Engineer: Let's start with the surface the binder covers. The target is a DUF4242 domain-containing protein from a Bacteroidota bacterium, and the binder is an antibody Fv. Here are the two starting sequences, with residues numbered straight along each chain as shown.
Target: MLVIAQHTKITDPQAFWAKAQSVIGATPAGTSVLSVFPSQDGKTGTCIWEAQSADQLQQFLDEASEGLATNFCYEVNEAAGIGLPERKKEAALN
Starting binder, heavy then light: VH: EVQLLESGGGLVRPGGSLRLSCAASEFTLSRSLLVWVRQAPGKGLEWVSAILFGDLVIYYADSVKSRFTISRDNSKNTLYLQMNSLRAEDTAVYYCARFPLLAAEKDDLWGRGTLVTVSS VL: QSVLTQPPSVSAAPGQKVAVSCSGSSSKVGKARISWYQQLPGTAPKLLIYDNSNRASGIPDRFSGSKSGTSATLGITGLQTGDEADYYCGTLVIIENANVFGGGTRLTVL

Predicted structure:
């Protein structure tokens, strides 16, 4: 499902976004990032994930971020969504 | 076509400097995980530097820290590697590459490489 | 020092199969997504496998990838002389003090 992750209270943007890069490269099965939107100063950010649930993603990000940000995750109402990112499932038909 | 093209390699003496360029075609460079990778003659691949999330995140390998600087010019859609205080062990083919980071990005992209030779 | 270790060489006859191993030295590698690259002589590397097991565009199904814990494997079946190349595993987890690529494995087709 699509899950929004909001990151706030980032006091060390370089440390947080470096951690985010490592996390993106090391996600659990069925969990992947679709969009990454850091703020201009890097002190907040919003990301869109494919995940099993908002609660699962919340727990994963809270553990992975180790206090570098405050995270808030919620499930997207996809039927009401506009501008949803492409999913990674239809890549190739031979 | 979507491609990366390196330039600026050549022969330089130890202690000298070179600036490598990597021009991107048909995609926006600033929104990608961009990496410089080098390969010394007869050796394996070695990552050198990376830039991500604009320039919020910059990495350097320990072997090049303080001597090399990665940067980009968004108006020219070009990635740079400034190499100072060059040493013989910096002799290598230097590739720029875009690595997939997001789920919609399926393939990496590599340039052809540019040769840097550091020799007396 | 790479966080990923590969054997320096493997060989097999045309038509046979071979496996190339990639072993992680850090517990962080257990969560990392592993990619595999082919480098033919005199060329830039080319992506074969990403996300542990997915083939890149245009890669035939005789190339396969798998991962268990901190160990990953590239499998190649139906070997052809054109498969003779260097093969690298790599990861997106960048560790400043370590190379994100394995040391490479030279495949010889005899």
């Amino acid at each position: 499902m699509l899950v929004i992750a909001q990151h706030t209270k980032i006091t060390d943007p370089q440390a947080f976004w470096a951690k985010a890069q490592s996390v993106i490269g090391a996600t659990p099965a069925g969990t992947s990032v679709l969009s990454v939107f850091p703020s201009q100063d890097g002190k907040t950010g919003t990301c869109i994930w494919e995940a099993q649930s908002a609660d699962q993603l919340q727990q994963f990000l809270d553990e992975a971020s180790e206090g570098l940000a405050t995270n808030f995750c919620y499930e997207v109402n996809e039927a009401a969504g506009i501008g949803l990112p492409e999913r990674k499932k239809e890549a190739a038909l031979n | 076509e979507v491609q990366l093209l390196e330039s600026g390699g050549g022969l330089v003496r130890p202690g000298g400097s070179l600036r490598l360029s990597c021009a991107a075609s048909e995609f926006t460079l600033s929104r990608s995980l961009l990496v410089w990778v080098r390969q010394a003659p007869g050796k394996g691949l070695e990552w050198v530097s990376a830039i991500l999330f604009g320039d919020l995140v910059i990495y350097y390998a320990d072997s090049v820290k303080s001597r090399f600087t990665i940067s980009r010019d968004n108006s020219k859609n070009t990635l740079y590697l400034q190499m100072n205080s060059l040493r013989a062990e910096d002799t290598a083919v230097y590739y720029c590459a875009r690595f997939p980071l997001l789920a919609a990005e399926k393939d990496d992209l590599w340039g052809r490489g540019t040769l840097v030779t550091v020799s007396s | 020092q790479s966080v990923l270790t590969q054997p320096p060489s493997v060989s097999a006859a045309p038509g046979q199969k071979v496996a190339v191993s990639c072993s992680g030295s850090s517990s962080k590698v257990g969560k990392a997504r592993i990619s595999w690259y082919q480098q033919l002589p005199g060329t830039a590397p080319k992506l074969l496998i990403y996300d542990n097991s997915n083939r890149a565009s245009g890669i035939p199904d005789r190339f396969s990838g798998s991962k268990s814990g901190t160990s990953a494997t590239l499998g190649i079946t139906g070997l052809q002389t054109g498969d003779e190349a260097d093969y690298y595993c790599g990861t997106l987890v960048i560790i400043e003090n370590a190379n994100v690529f394995g040391g490479g494995t030279r495949l010889t087709v005899l």
What does the binder sit on?

Analyst: Mostly one helix, the strand beside it, and the loops around them. Everything said here about structure and binding is computed, not measured.

In the starting model, heavy CDR-H2 does much of the greasy work: Leu52 packs against target Gln21, Phe53 against Trp17 and Val36, Leu56 against Trp17, Pro38 and Gly42, and Val57 against Trp17 and Ala18. Heavy Tyr59 hydrogen-bonds to Gln21 and the backbone of Ala18. In CDR-H3, heavy Leu101 meets Ile24, and heavy Ala103 pairs backbone to backbone with Val33. The light chain covers the end of the helix near Gly25 to Thr27, and its Asp51 forms a salt bridge with target Lys88.

Engineer: Round one is in CDR-H3, where heavy Leu102 only grazes the strand and heavy Ala103 also packs on target Lys88. True or false: heavy L102V + heavy A103K makes the binder a weaker binder of the target?

Analyst: False; its predicted binding barely shifts, so the template stays. Heavy Val102 now packs on Val33 and Leu34. Heavy Lys103 keeps the backbone pairing with Val33, packs on Leu34 and forms a salt bridge with target Glu50. Meanwhile light Asp51 loses its salt bridge with Lys88. One charge pair gained for one lost may explain the balance.

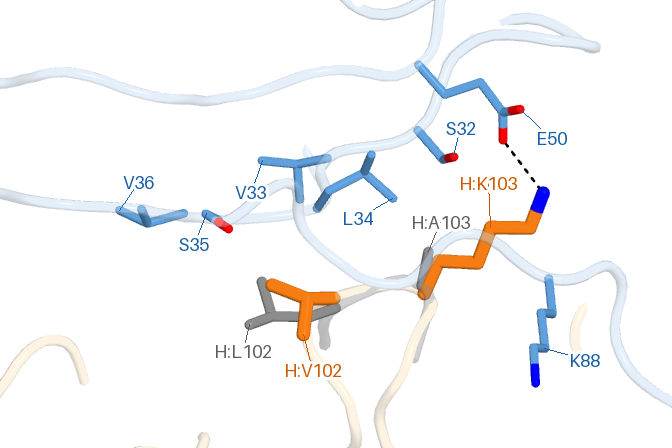
Heavy L102V + heavy A103K near target Val33, Leu34, Glu50 and Lys88, with the old side chains in gray, the new ones in orange and the target's residues in blue. Only one of the repeated predictions is pictured each time, with dashes for its possible hydrogen bonds; the text goes by what most predictions agree on, which may be fewer bonds.

Engineer: Next, the light chain. Tyr50 is a framework residue without steady target contact, while Leu92, in CDR-L3, hydrogen-bonds to Gln21 through its backbone. Where does the light Y50V + light L92D variant stand relative to the template?

Analyst: Level with it, by prediction, and the template is unchanged. Light Val50 still finds no steady contact. Light Asp92 loses the bond to Gln21 and only brushes Gln21 and Gly25, but neighbouring light Val93 now packs on Ser22. That new contact may offset the lost one.

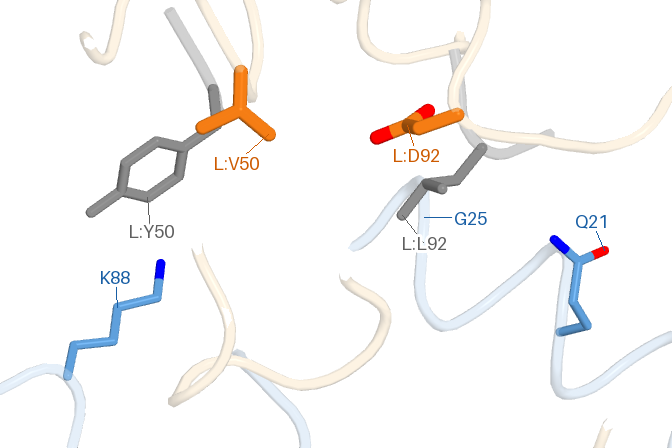
Light Y50V + light L92D, with target Gln21, Gly25 and Lys88 drawn.

Engineer: Light Arg33, in CDR-L1, pairs backbone to backbone with Gly25 and hydrogen-bonds to Thr27. Would light R33K cost the binder some of its binding?

Analyst: No; the predicted binding is retained, and the template stays. Light Lys33 keeps both hydrogen-bonding partners and adds packing on Gly25 and Thr27. It also sits near Lys88, another positive charge. Lysine is long and positive like arginine, which probably explains why so little changes.

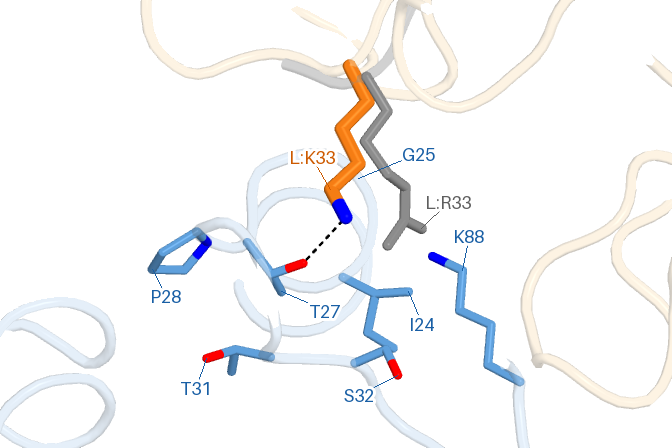
Light R33K, with target Gly25, Thr27 and Lys88 among the residues drawn.

Engineer: Say we put heavy L56W into CDR-H2, where Leu56 packs on Trp17, Pro38 and Gly42. Gain, loss, or no real change?

Analyst: No real change is predicted, so Leu56 stays in the template. Heavy Trp56 keeps all three contacts and reaches Gln40 and Asp41 too. The contacts don't say why the wider reach brings no benefit; perhaps the extra neighbours, both polar, offer a greasy ring little.

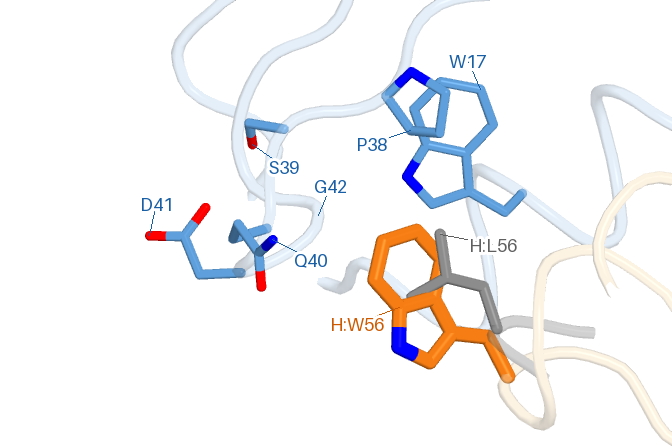
Heavy L56W beside target Trp17, Pro38, Gln40, Asp41 and Gly42.

Engineer: Back to light Arg33, this time with an uncharged side chain. Should the light R33Q variant bind the target worse than the template?

Analyst: No, about the same, as modelled, and the template keeps Arg33. Light Gln33 holds the backbone pairing with Gly25, packs on it, and hydrogen-bonds to the backbone of Thr27. Elsewhere, heavy Tyr59 now packs on Ala18 and heavy Leu102 on Leu34. A positive charge at light 33 seems dispensable, likely because a polar side chain can still bond to Thr27.

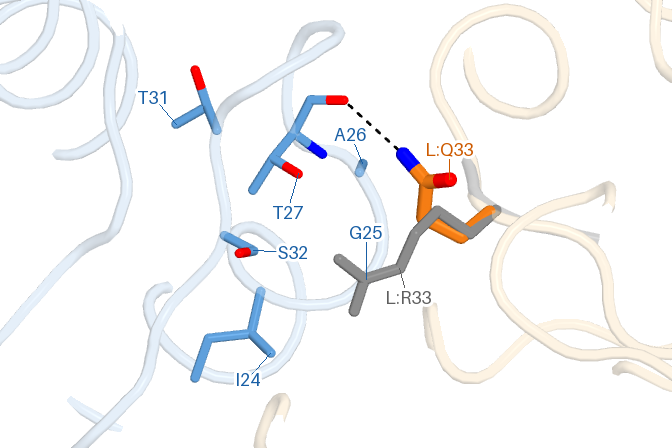
Light R33Q, with target Gly25, Ala26 and Thr27 among the residues drawn.

Engineer: Now two CDR-H2 neighbours: heavy Leu52 on Gln21, and heavy Phe53 on Trp17 and Val36. True or false: heavy L52R + heavy F53D makes a weaker binder?

Analyst: True, and by a large margin in the predictions; the template stays. The model can no longer place the binder with confidence, so no new contacts can be read. Swapping two greasy side chains for charged ones plausibly spoils the packing, but this round can't say which change does the damage.

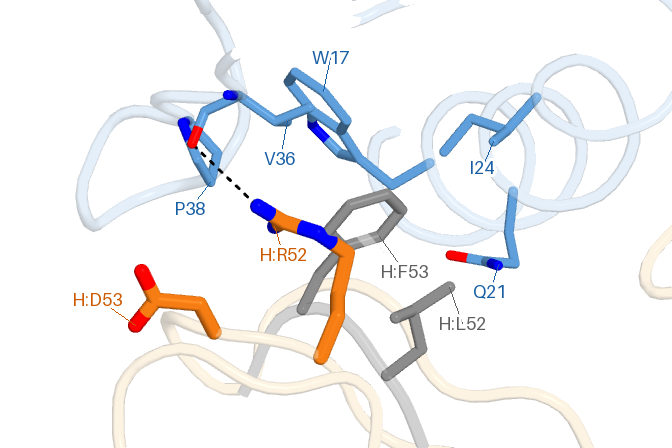
Heavy L52R + heavy F53D, with target Trp17, Gln21 and Val36 among the residues drawn.

Engineer: In CDR-L1, light Gly30 has no steady target contact and light Lys31 packs on Ala26. Where does light G30A + light K31N stand against the template?

Analyst: Level, as computed, so neither change is carried forward. Light Ala30 still makes no steady contact, and light Asn31 still packs on Ala26. With the interface here essentially preserved, an even result is what one would expect.

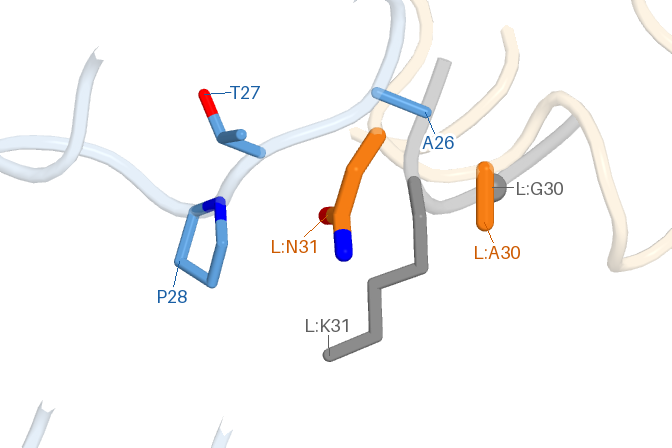
Light G30A + light K31N, with target Ala26, Thr27 and Pro28 drawn.

Engineer: Heavy Val57, also in CDR-H2, packs on Trp17 and Ala18. Would heavy V57W cost the binder some of its binding?

Analyst: No; it is predicted to gain binding, and heavy Trp57 joins the template. The new side chain packs on Ala18 and Gln21, giving up Trp17. Heavy Phe53 now also packs on Ala20, Gln21 and Ile24. The price is both hydrogen bonds of heavy Tyr59, to Gln21 and to the backbone of Ala18. The likely reason for the gain is that a large aromatic side chain buries more of the helix surface.

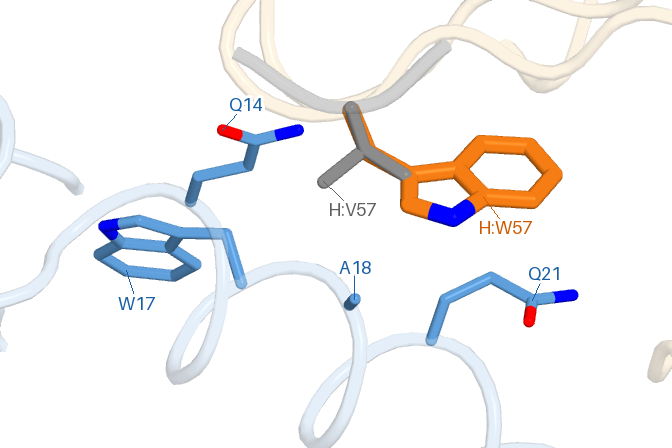
Heavy V57W, with target Gln14, Trp17, Ala18 and Gln21 drawn.

Engineer: With that template, say we make heavy L52K, a single change at the residue that packs on Gln21. Gain, loss, or no real change?

Analyst: Loss, and a large one by prediction; Leu52 stays. Again the model gives no trustworthy placement, so the new side chain's contacts can't be read. Here lysine at heavy 52 is enough on its own. A charged side chain probably pays too much to sit in a packed, greasy spot.

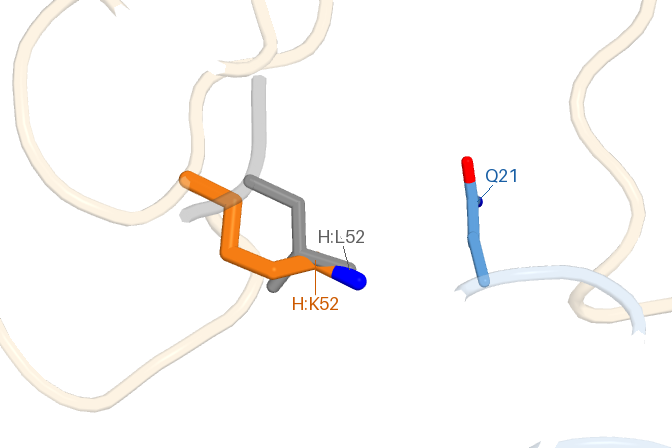
Heavy L52K, with target Gln21 drawn.

Engineer: Heavy Ile58 has no steady target contact, and heavy Leu101, in CDR-H3, packs on Ile24. Should the heavy I58K + heavy L101F variant bind worse than the template?

Analyst: No, about the same is expected, and the template is unchanged. Heavy Lys58 remains without steady contact. Heavy Phe101 keeps Ile24 and adds Gln21. Both versions of 101 are greasy, which fits the small effect, though the pair was only tested together.

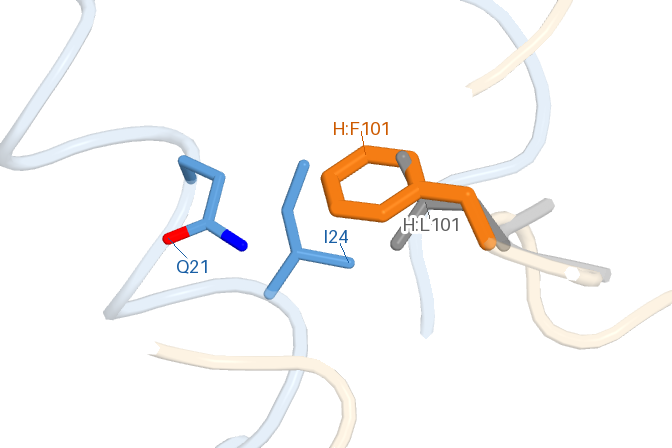
Heavy L101F, with target Gln21 and Ile24 drawn.

Engineer: Heavy Ala104, in CDR-H3, touches nothing steadily. Light Arg33 now also hydrogen-bonds to the backbone of Ile24. True or false: heavy A104N + light R33K weakens the binder?

Analyst: False; it becomes a stronger binder in the predictions, and both changes enter the template. Heavy Asn104 hydrogen-bonds to the backbone of Glu86. Light Lys33 keeps its bonds to Ile24, Gly25 and Thr27 and adds packing on Gly25. Heavy Leu102 gains Leu34, while heavy Ala103 loses Lys88. The new polar contact at Glu86 may help, but the two changes arrive together, so credit stays shared. Light R33K alone made little difference on the earlier template.

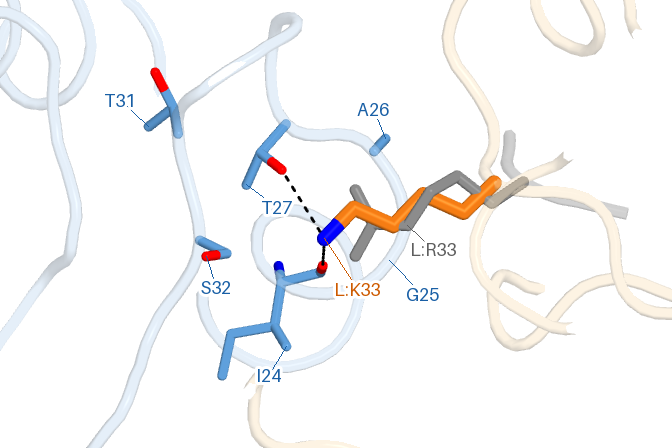
Light R33K, with target Ile24, Gly25 and Thr27 among the residues drawn.

Engineer: What if that asparagine becomes an acid? Where does heavy N104D stand relative to the template?

Analyst: Behind it, by prediction, so Asn104 stays. Heavy Asp104 loses the bond to the Glu86 backbone and finds no steady contact in its place, although heavy Trp57 picks up Trp17. A negative side chain is probably unwelcome near Glu86, which is negative too.

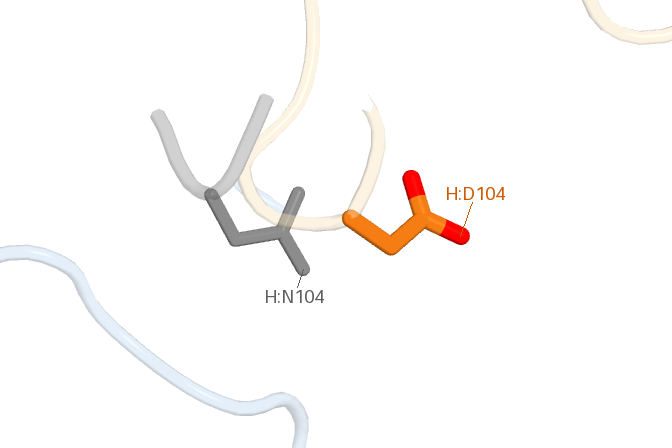
Heavy N104D, with the old binder laid onto the new pose and no target residue close enough to be drawn.

Engineer: Heavy Phe53 now packs on Trp17, Ala20, Gln21, Ile24 and Val36. Would heavy F53V cost the binder some binding?

Analyst: Yes, it would, and the predicted loss is large; Phe53 stays. The model loses confidence in where the binder sits, so the replacement contacts are unknown. Valine is greasy too, so greasiness alone seems not to be enough: it is probably too small to fill the space of the phenylalanine ring.

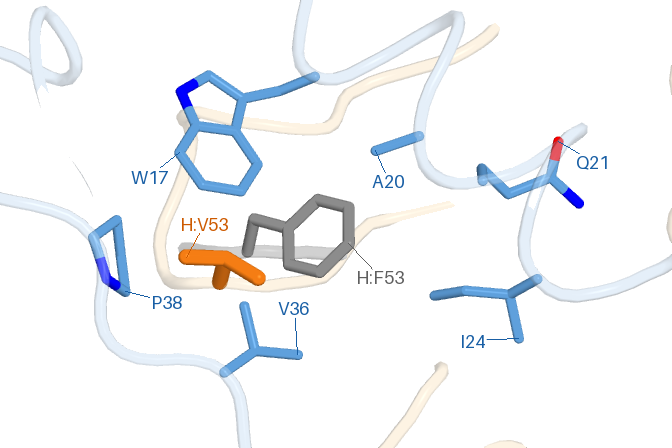
Heavy F53V, with target Trp17, Ala20, Gln21, Ile24 and Val36 among the residues drawn.

Engineer: Light Ala32, in CDR-L1, lightly touches Gly25 and Ala26. Say we make light A32Q. Gain, loss, or no real change?

Analyst: Loss, according to the predictions, and Ala32 is kept. Light Gln32 makes only slight contact with Ser22, Gly25 and Ala26, and heavy Asn104 loses its bond to the Glu86 backbone. The larger polar side chain may disturb the fit, but the contacts don't show how an effect would reach heavy 104.

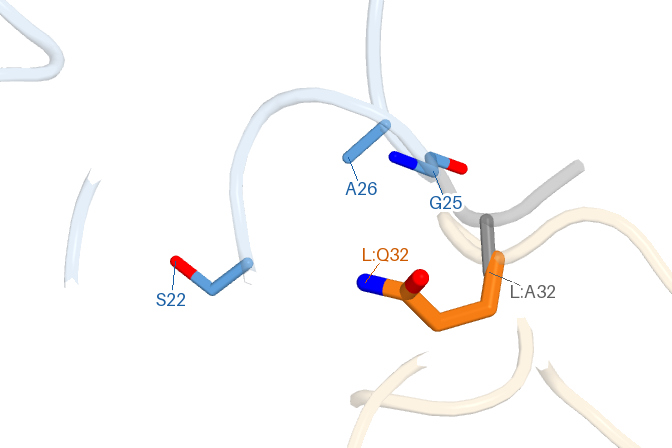
Light A32Q, with target Ser22, Gly25 and Ala26 drawn.

Engineer: Light Asn54, in CDR-L2, just grazes Lys88. Should the light N54D variant bind worse than the template?

Analyst: No, it should bind better, as modelled, and light Asp54 is carried forward. It forms a salt bridge with Lys88 where asparagine had only a glancing touch. Opposite charges attract, which is the likely source of the gain.

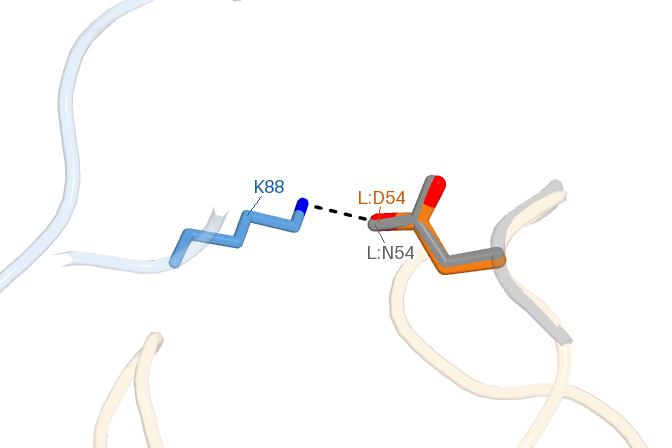
Light N54D, with target Lys88 drawn.

Engineer: So which design comes out best overall, and how does it compare with the start?

Analyst: This last one, carrying heavy V57W, heavy A104N, light R33K and light N54D. It is predicted to bind far better than the starting design, and its modelled interface is confident.
Final binder, heavy then light: VH: EVQLLESGGGLVRPGGSLRLSCAASEFTLSRSLLVWVRQAPGKGLEWVSAILFGDLWIYYADSVKSRFTISRDNSKNTLYLQMNSLRAEDTAVYYCARFPLLANEKDDLWGRGTLVTVSS VL: QSVLTQPPSVSAAPGQKVAVSCSGSSSKVGKAKISWYQQLPGTAPKLLIYDNSDRASGIPDRFSGSKSGTSATLGITGLQTGDEADYYCGTLVIIENANVFGGGTRLTVL

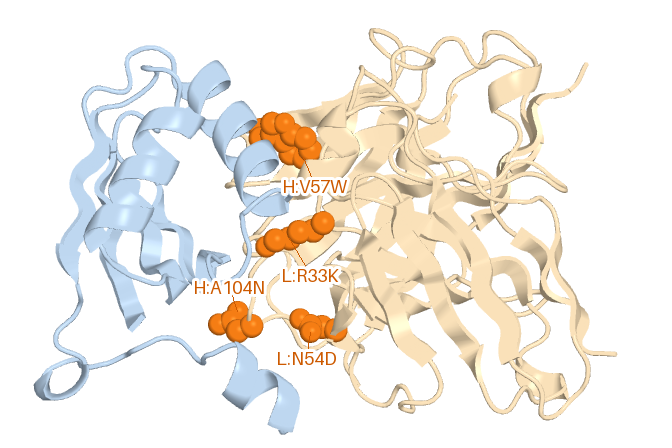
The whole final complex, with the target in pale blue, the binder in pale orange and the side chains that differ from the start as orange spheres.

Engineer: What does this target want from a binder?

Analyst: The predictions favor a greasy heavy CDR-H2 against the helix and strand. Keep leucine at heavy 52, where lysine fails badly, and phenylalanine at heavy 53, where even valine is too little. At heavy 57, a broad aromatic side chain beats valine. Heavy 56 and 101 also pack on the target, but larger aromatic side chains there bring no clear gain.

At the edges, match polarity and charge. Heavy 104 favors asparagine over aspartate near Glu86, though its gain over alanine was seen only alongside light R33K. Light 54 favors an acid facing Lys88, and light Asp51 pairs with that lysine too. Light 33 tolerates arginine, lysine or glutamine, while light 32 does better with small alanine than with glutamine.

Above all, avoid charge in the CDR-H2 packing core, a smaller side chain at heavy 53, and negative charge at heavy 104.